Client: The target is an amino acid adenylation domain-containing protein from Paenibacillus.

Target sequence: DGSIEYLGRIDHQVKIRGYRIELGEVEAQLLTVDGIQKAVVTAWENEDGHKDLCAYIVASESMSLPELRNALQPKLPDYMIPTYVVQLDRFP

Starting minibinder: QSKLEELREIAREVYKTFRRKAEESGNPEKAKIMKKEFRDFMKEMIRKAETEKDPEKLYNDFMEGLGELTPAYFKLFQ

Modelled complex:
């Protein structure tokens, strides 16, 4: 069963610009934003070879990246705020 | 419900969102290429699922693969 709790945490922790970031923490803070129903965050390597965060969200209203950053700025350090957002109709 | 079916549905939703953006920006040819890439990605995930039975590892591999696949299309949002 799941009693071991997967301690690898590969999807849960990434290193971005010298910081170790827990993706679940970013996801949890996204869910505190009014209107967001689901949030999954992943790290990806951009063309420069650096990693950035992308948020896949389901929300009740259209939400732009600037709107998302504004909502997250009081809640997260800048390096934990996603640099891309992809709003999906649903996340199964 | 199988984990693989769940992953396929996620991939479909991501693909649909990027396809819509590509068509809106006048890049329908990218949508065609994108469809093949997502199809091939899911074929690989199906193959992995034949031997990897841990649902959490399959999910993690899937999300890592999405992270490798989708940056080519982020410029459609820029």
């Amino acid at each position: 069963d799941g009693s071991i709790e997967y301690l690898g945490r590969i999807d849960h922790q990434v290193k971005i610009r010298g910081y170790r970031i827990e993706l679940g923490e970013v996801e949890a803070q996204l869910l505190t934003v009014d209107g967001i129903q689901k949030a999954v965050v992943t790290a990806w390597e951009n063309e420069d070879g650096h990693k950035d965060l992308c948020a896949y969200i389901v929300a009740s209203e259209s939400m732009s990246l600037p709107e998302l950053r504004n909502a997250l700025q009081p809640k997260l350090p800048d390096y934990m705020i996603p640099t891309y957002v992809v709003q999906l109709d649903r996340f199964p | 419900q199988s984990k693989l079916e769940e992953l396929r549905e996620i991939a479909r939703e991501v693909y649909k969102t990027f396809r819509r953006k590509a068509e809106e920006s006048g890049n329908p040819e990218k949508a065609k290429i994108m469809k093949k890439e997502f199809r091939d990605f899911m074929k690989e995930m199906i193959r992995k699922a034949e031997t990897e039975k841990d649902p959490e590892k399959l999910y993690n591999d899937f999300m890592e693969g999405l992270g490798e696949l989708t940056p080519a299309y982020f410029k459609l949002f820029q």

Consultant: The complexes are modelled, and every binding outcome is a prediction drawn from them, not a measurement.

Client: Is the candidate with E6W and G67Q predicted to bind worse than the starting baseline?

Consultant: Yes, far worse. Binder Glu6, in helix 1, grazes the target's Pro92, and Gly67, in helix 3, grazes the target's Ala43 and Trp44. The candidate has no reliable pose. There may be no room for a side chain at 67, but either mutation could be responsible.

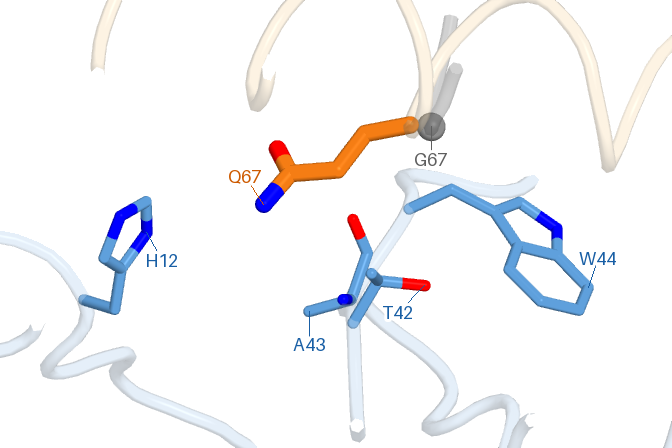
G67Q near target Thr42, Ala43 and Trp44, with the old side chain gray, the new one orange and target residues blue. Dashes in these pictures mark polar contacts in a single prediction; a bond that most other predictions lack is treated as absent in the text.

Client: Rank E13R with T17V against the baseline: which is predicted to bind more strongly?

Consultant: Neither; they look equivalent. In helix 1, Glu13 pairs with target Arg90 but sits near the like-charged Asp89. Arg13 reverses this, pairing with Asp89 and hydrogen-bonding to Arg90's backbone. Val17 only brushes target Leu88, where Thr17 packed. The pose shifts, adding packing for binder Ile10 but breaking the salt bridges of binder Glu9 and Arg20, so gains and losses may cancel.

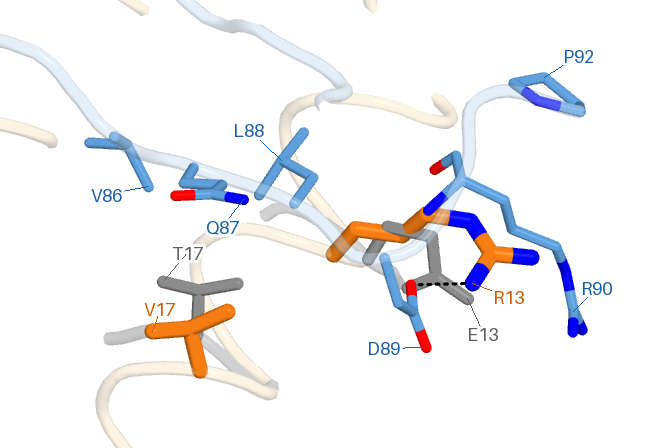
E13R and T17V beside target Leu88, Asp89 and Arg90.

Client: Should E13Y with T17I bind worse than the baseline in the models?

Consultant: Yes, far worse. Tyr13 rests on target Leu88 without a salt bridge, and Ile17 makes only glancing contact. The pose shifts, again breaking the bridges from binder Glu9 and Arg20. This time no new charge pair compensates, which may explain the drop.

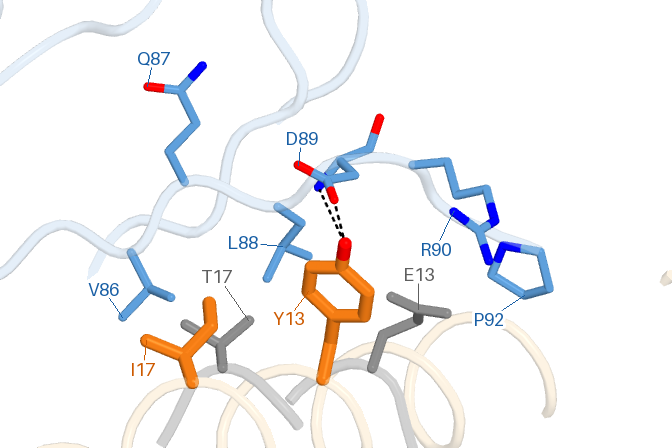
E13Y and T17I beside target Leu88, Asp89 and Arg90.

Client: Would K32R loosen the predicted grip?

Consultant: No, it stays about the same. Position 32 is in the binder's helix 2, and neither lysine nor arginine there keeps contact with the target.

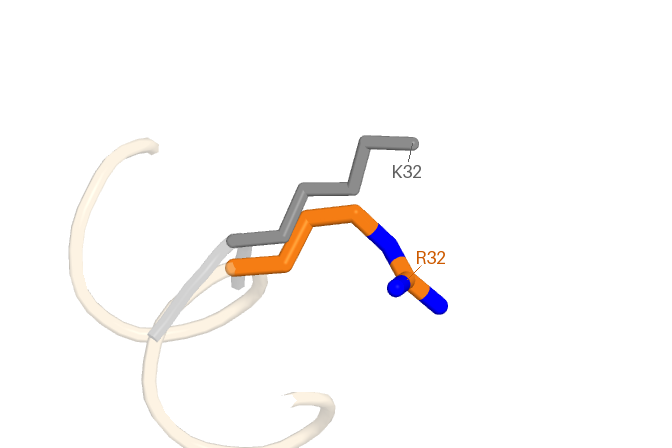
K32R, with no target residue close enough to draw.

Client: Does E9Q with M63L reduce the predicted affinity?

Consultant: Yes, it reduces it. In helix 1, Gln9 keeps Glu9's packing on target Pro92 but loses the salt bridge to Arg90. In helix 3, Leu63 packs on target Thr42, which Met63 only skimmed, and makes a backbone hydrogen bond to it. The pose shifts too, so the lost charge pair is only one possible cause.

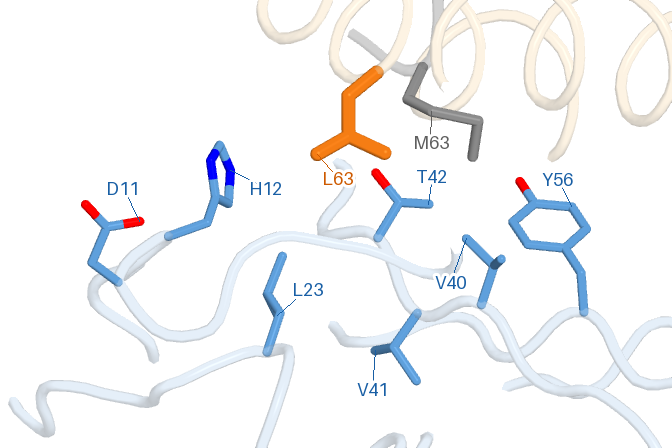
M63L near target Val40, Thr42 and Tyr56.

Client: True or false: E64T makes a weaker predicted binder.

Consultant: False; it barely shifts. Neither side chain at this helix 3 position touches the target steadily. Binder Leu66 gains packing on target Tyr56, with no evident benefit.

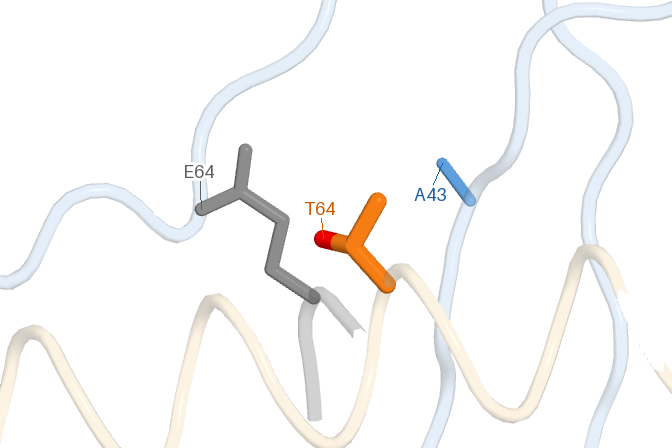
E64T near target Ala43.

Client: Is E13D predicted to bind worse than the baseline?

Consultant: Yes, far worse, with no dependable pose. Aspartate keeps the charge but is one carbon shorter. It may fail to reach target Arg90 and Pro92 while still being repelled by Asp89. Position 13 seems to need both length and charge, which glutamate and arginine supply.

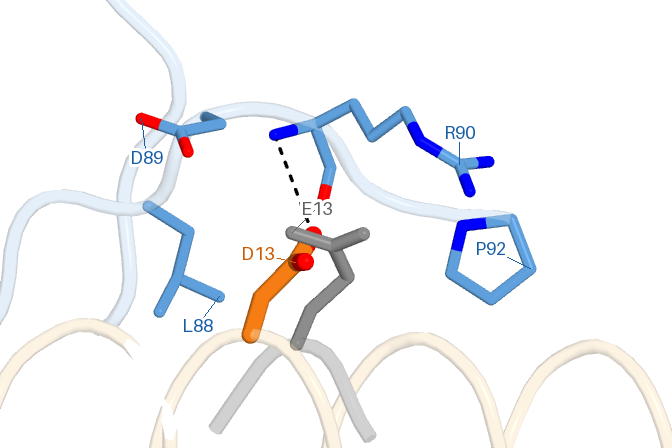
E13D near target Asp89, Arg90 and Pro92.

Client: Which ranks higher for predicted binding, E68R or the baseline?

Consultant: The candidate appears stronger and becomes the baseline. Glu68, in helix 3, has no lasting target contact, whereas Arg68 lies against target Trp44 and hydrogen-bonds to the backbone of Glu45. Arginine's long, flat-tipped side chain suits an aromatic ring beside a backbone carbonyl. Binder Met63 and Glu64 also gain backbone hydrogen bonds to target Thr42.

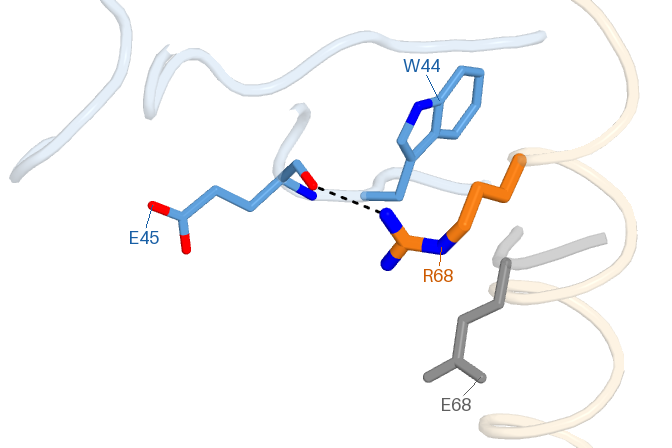
E68R beside target Trp44 and Glu45.

Client: Should we expect R20E with T70N to bind worse?

Consultant: Yes, far worse, and no convincing pose emerges. Arg20, in helix 1, forms a salt bridge with target Asp89, which glutamate would repel. Thr70, in helix 3, packs on target Tyr84, a role the more polar asparagine may fill poorly. Their effects can't be separated.

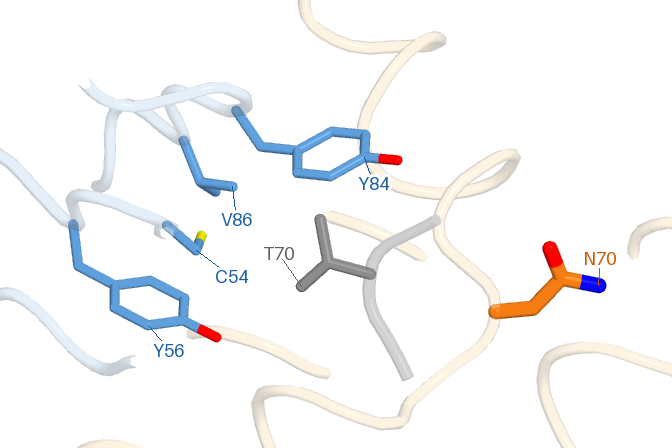
T70N laid onto the baseline's pose, near target Cys54, Tyr56, Tyr84 and Val86.

Client: If L66Q were made, would it lose grip in the models?

Consultant: Yes, its grip would loosen greatly, leaving no trustworthy pose. Leu66, in helix 3, packs on target Tyr56 and makes a backbone hydrogen bond to it. Glutamine probably puts a polar amide where hydrophobic packing is needed.

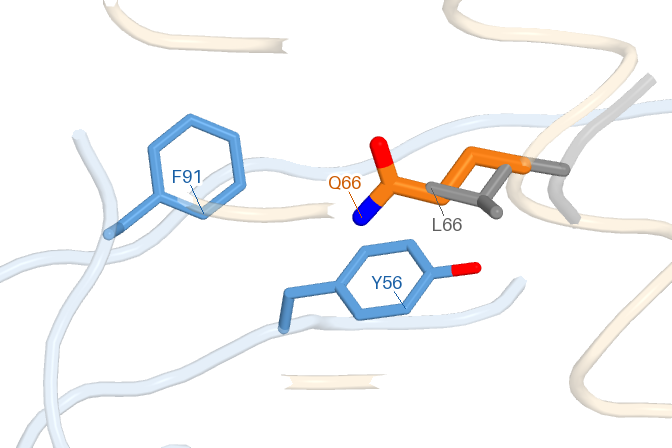
L66Q laid onto the baseline's pose, near target Tyr56 and Phe91.

Client: Does E9Q with T70S lower the computed affinity?

Consultant: Yes, it lowers it. Gln9 again gives up the bridge to target Arg90, and Ser70, lacking threonine's methyl group, loses the packing on target Tyr84. Binder Glu64 also lets go of target Thr42 and Trp44. Either mutation could contribute.

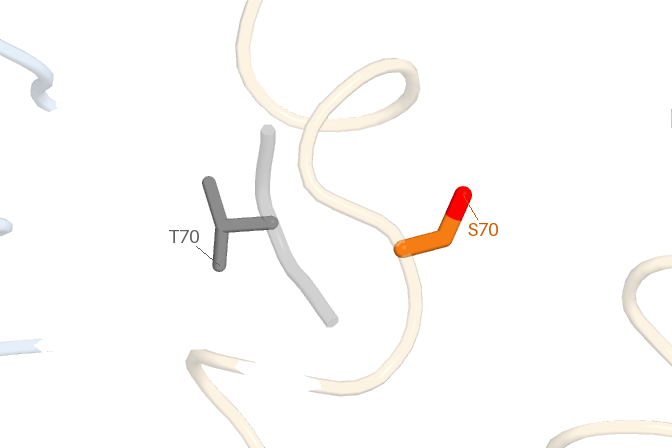
T70S, with the old binder laid onto the new pose and no target residue close enough to draw.

Client: True or false: K3L with T17V weakens predicted binding.

Consultant: False, it strengthens it, and both mutations join the baseline. Thr17 only skims the target in the outgoing baseline, while Val17 packs on target Val86 and Leu88. Replacing a hydroxyl with a methyl suits that hydrophobic strand. Position 3, in helix 1, has no steady target contact either way, but Leu3 might help indirectly, so valine can't take sole credit.

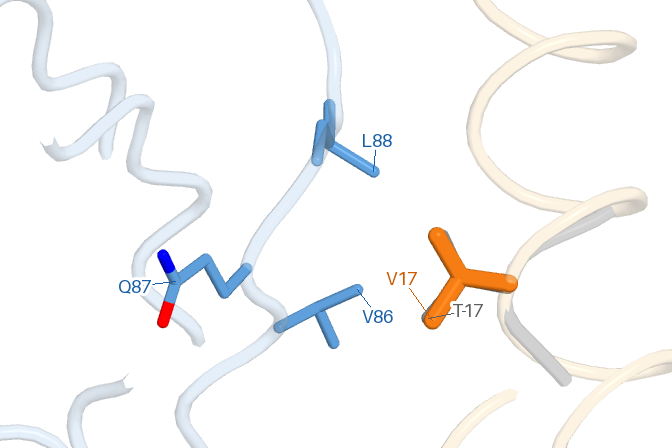
T17V beside target Val86, Gln87 and Leu88, with the old binder laid onto the new pose.

Client: Is I10F with F74Y a worse binder by prediction?

Consultant: No, it's better, and both are carried forward. In helix 1, Ile10 packs on target Phe91 and Pro92; the larger Phe10 also reaches Tyr56 and Leu88. In the loop after helix 3, Tyr74 keeps Phe74's contact with target Tyr84 and adds packing on Val85 and a hydrogen bond to its backbone. Fuller hydrophobic packing and the new hydroxyl could both help.

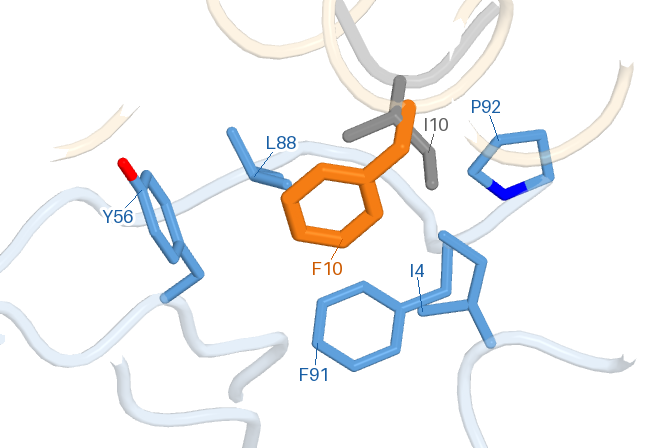
I10F among target Tyr56, Leu88, Phe91 and Pro92.

Client: How does E56A rank against the baseline for predicted binding?

Consultant: They look equivalent. Binder Glu56, in helix 3, holds no steady target contact here, and alanine merely brushes target His12, so little changes.

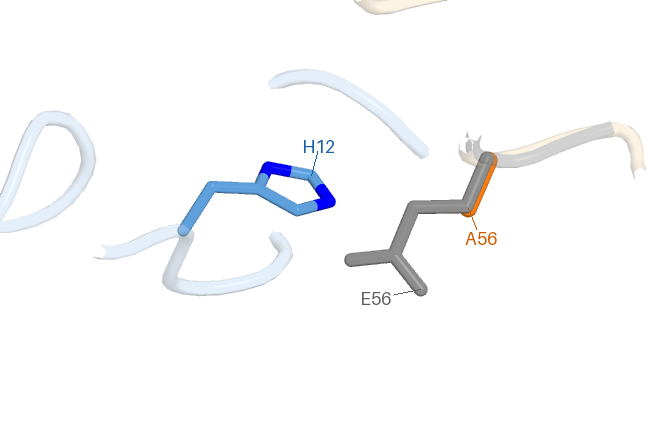
E56A near target His12.

Client: Should L3A with Y59T be expected to bind worse?

Consultant: Yes, far worse. Position 3 stays off the target. In helix 3, Tyr59 grazes target Val40, while Thr59 packs on target Leu7. Elsewhere, binder Glu64 and Arg68 lose their hydrogen bonds to target Thr42 and Glu45. Shrinking these side chains may unsettle the binder's helices, though the contacts don't establish that.

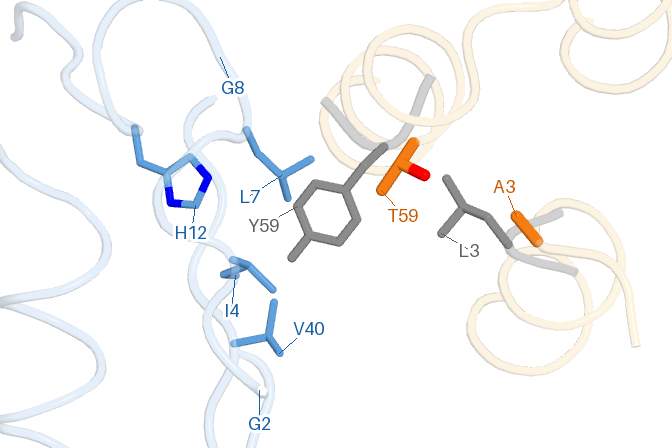
Y59T and L3A, with target Ile4, Leu7, His12 and Val40.

Client: Would R20I with Y74W lose grip, as modelled?

Consultant: Yes, by a large margin. Ile20 can't replace the salt bridge to target Asp89. Trp74 still meets target Tyr84 but loses both the packing and the hydrogen bond at Val85. Each mutation removes a polar anchor, and either loss may matter.

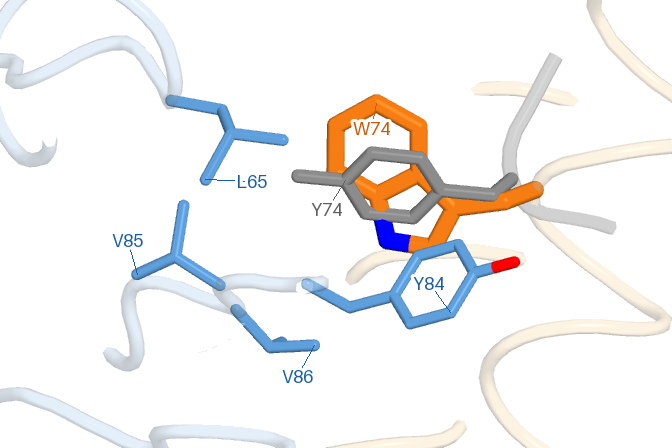
Y74W near target Tyr84, Val85 and Val86.

Client: Does R68N reduce the predicted affinity?

Consultant: Yes, sharply. Asn68 just grazes target Glu45, losing arginine's backbone hydrogen bond there and its packing on Trp44. Binder Glu64 and Thr70 lose contacts too. Since glutamate also fails to engage from this position, arginine's reach and positive tip probably matter.

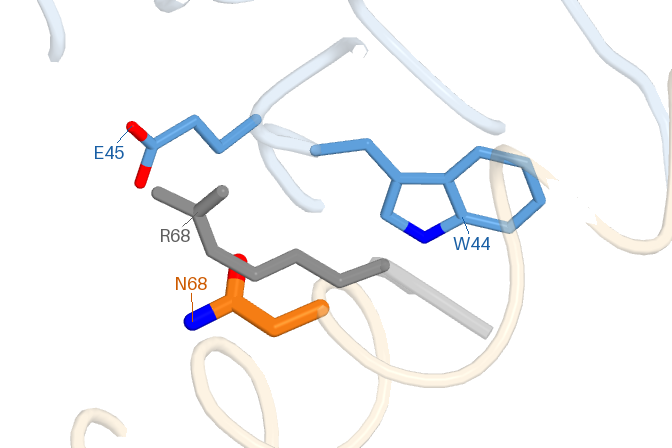
R68N beside target Trp44 and Glu45.

Client: True or false: F10M with P71A gives a weaker binder in the predictions.

Consultant: True, it becomes weaker. Met10 touches the same target residues as Phe10, and Ala71, in helix 3, still meets target Trp44 and Tyr84, so those contacts don't explain it. Rigid rings may fit more snugly; binder Val17 and Thr70 do lose packing on target Leu88 and Tyr84.

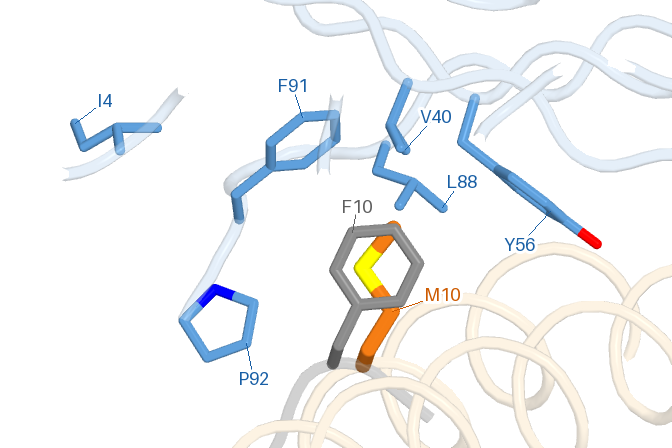
F10M among target Tyr56, Leu88, Phe91 and Pro92.

Client: Is E6Y predicted to be worse than the baseline?

Consultant: No, they're comparable. Glu6 has no steady contact in this baseline. Tyr6 packs on target Ile4 and Pro92, but binder Glu13 loses its own contact with Pro92, perhaps offsetting the gain.

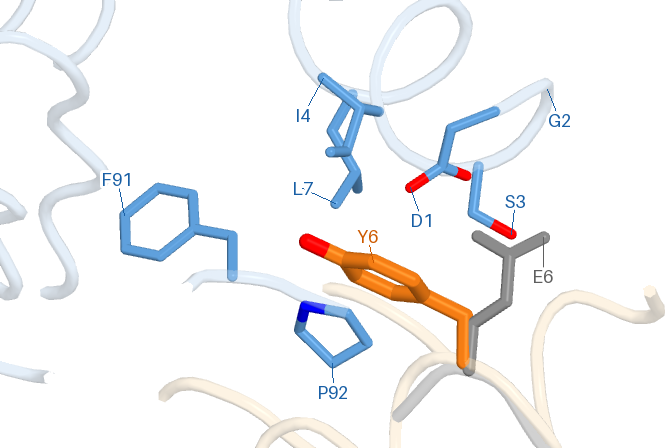
E6Y near target Ile4, Phe91 and Pro92.

Client: Which design is best overall?

Consultant: The baseline carrying K3L, I10F, T17V, E68R and F74Y. It is predicted to bind far better than the start, with a confidently modelled interface.

Final sequence: QSLLEELREFAREVYKVFRRKAEESGNPEKAKIMKKEFRDFMKEMIRKAETEKDPEKLYNDFMEGLGRLTPAYYKLFQ

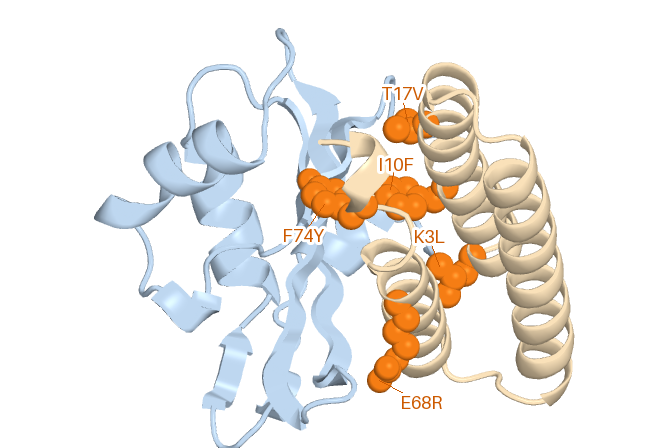
The final complex, with the target pale blue, the binder pale orange and side chains that differ from the start as orange spheres.

Client: What does this target want from a binder?

Consultant: The predictions favor a hydrophobic face with polar anchors around it. On binder helix 1, that means Phe10, Val14, Val17 and Phe18 covering the target's Tyr56, Val86, Leu88, Phe91 and Pro92. Long charged side chains sit alongside, with Glu13 pairing with target Arg90 and Arg20 with target Asp89.

On helix 3, they favor leucine at 66 against target Tyr56 and arginine at 68 reaching target Trp44 and Glu45, both supported by single mutations. Binder Met63 and Glu64 make backbone hydrogen bonds to target Thr42, Thr70 and Pro71 pack on target Tyr84, and Tyr74 bonds to the backbone of target Val85.

They disfavor aspartate at binder position 13, glutamine at 66 and asparagine at 68. Paired mutations also suggest caution about enlarging Gly67, shrinking Tyr59, replacing Thr70 or removing the charge at 9, 13 or 20. Binder positions 6, 32, 56 and 64 each tolerate a substitution without predicted gain.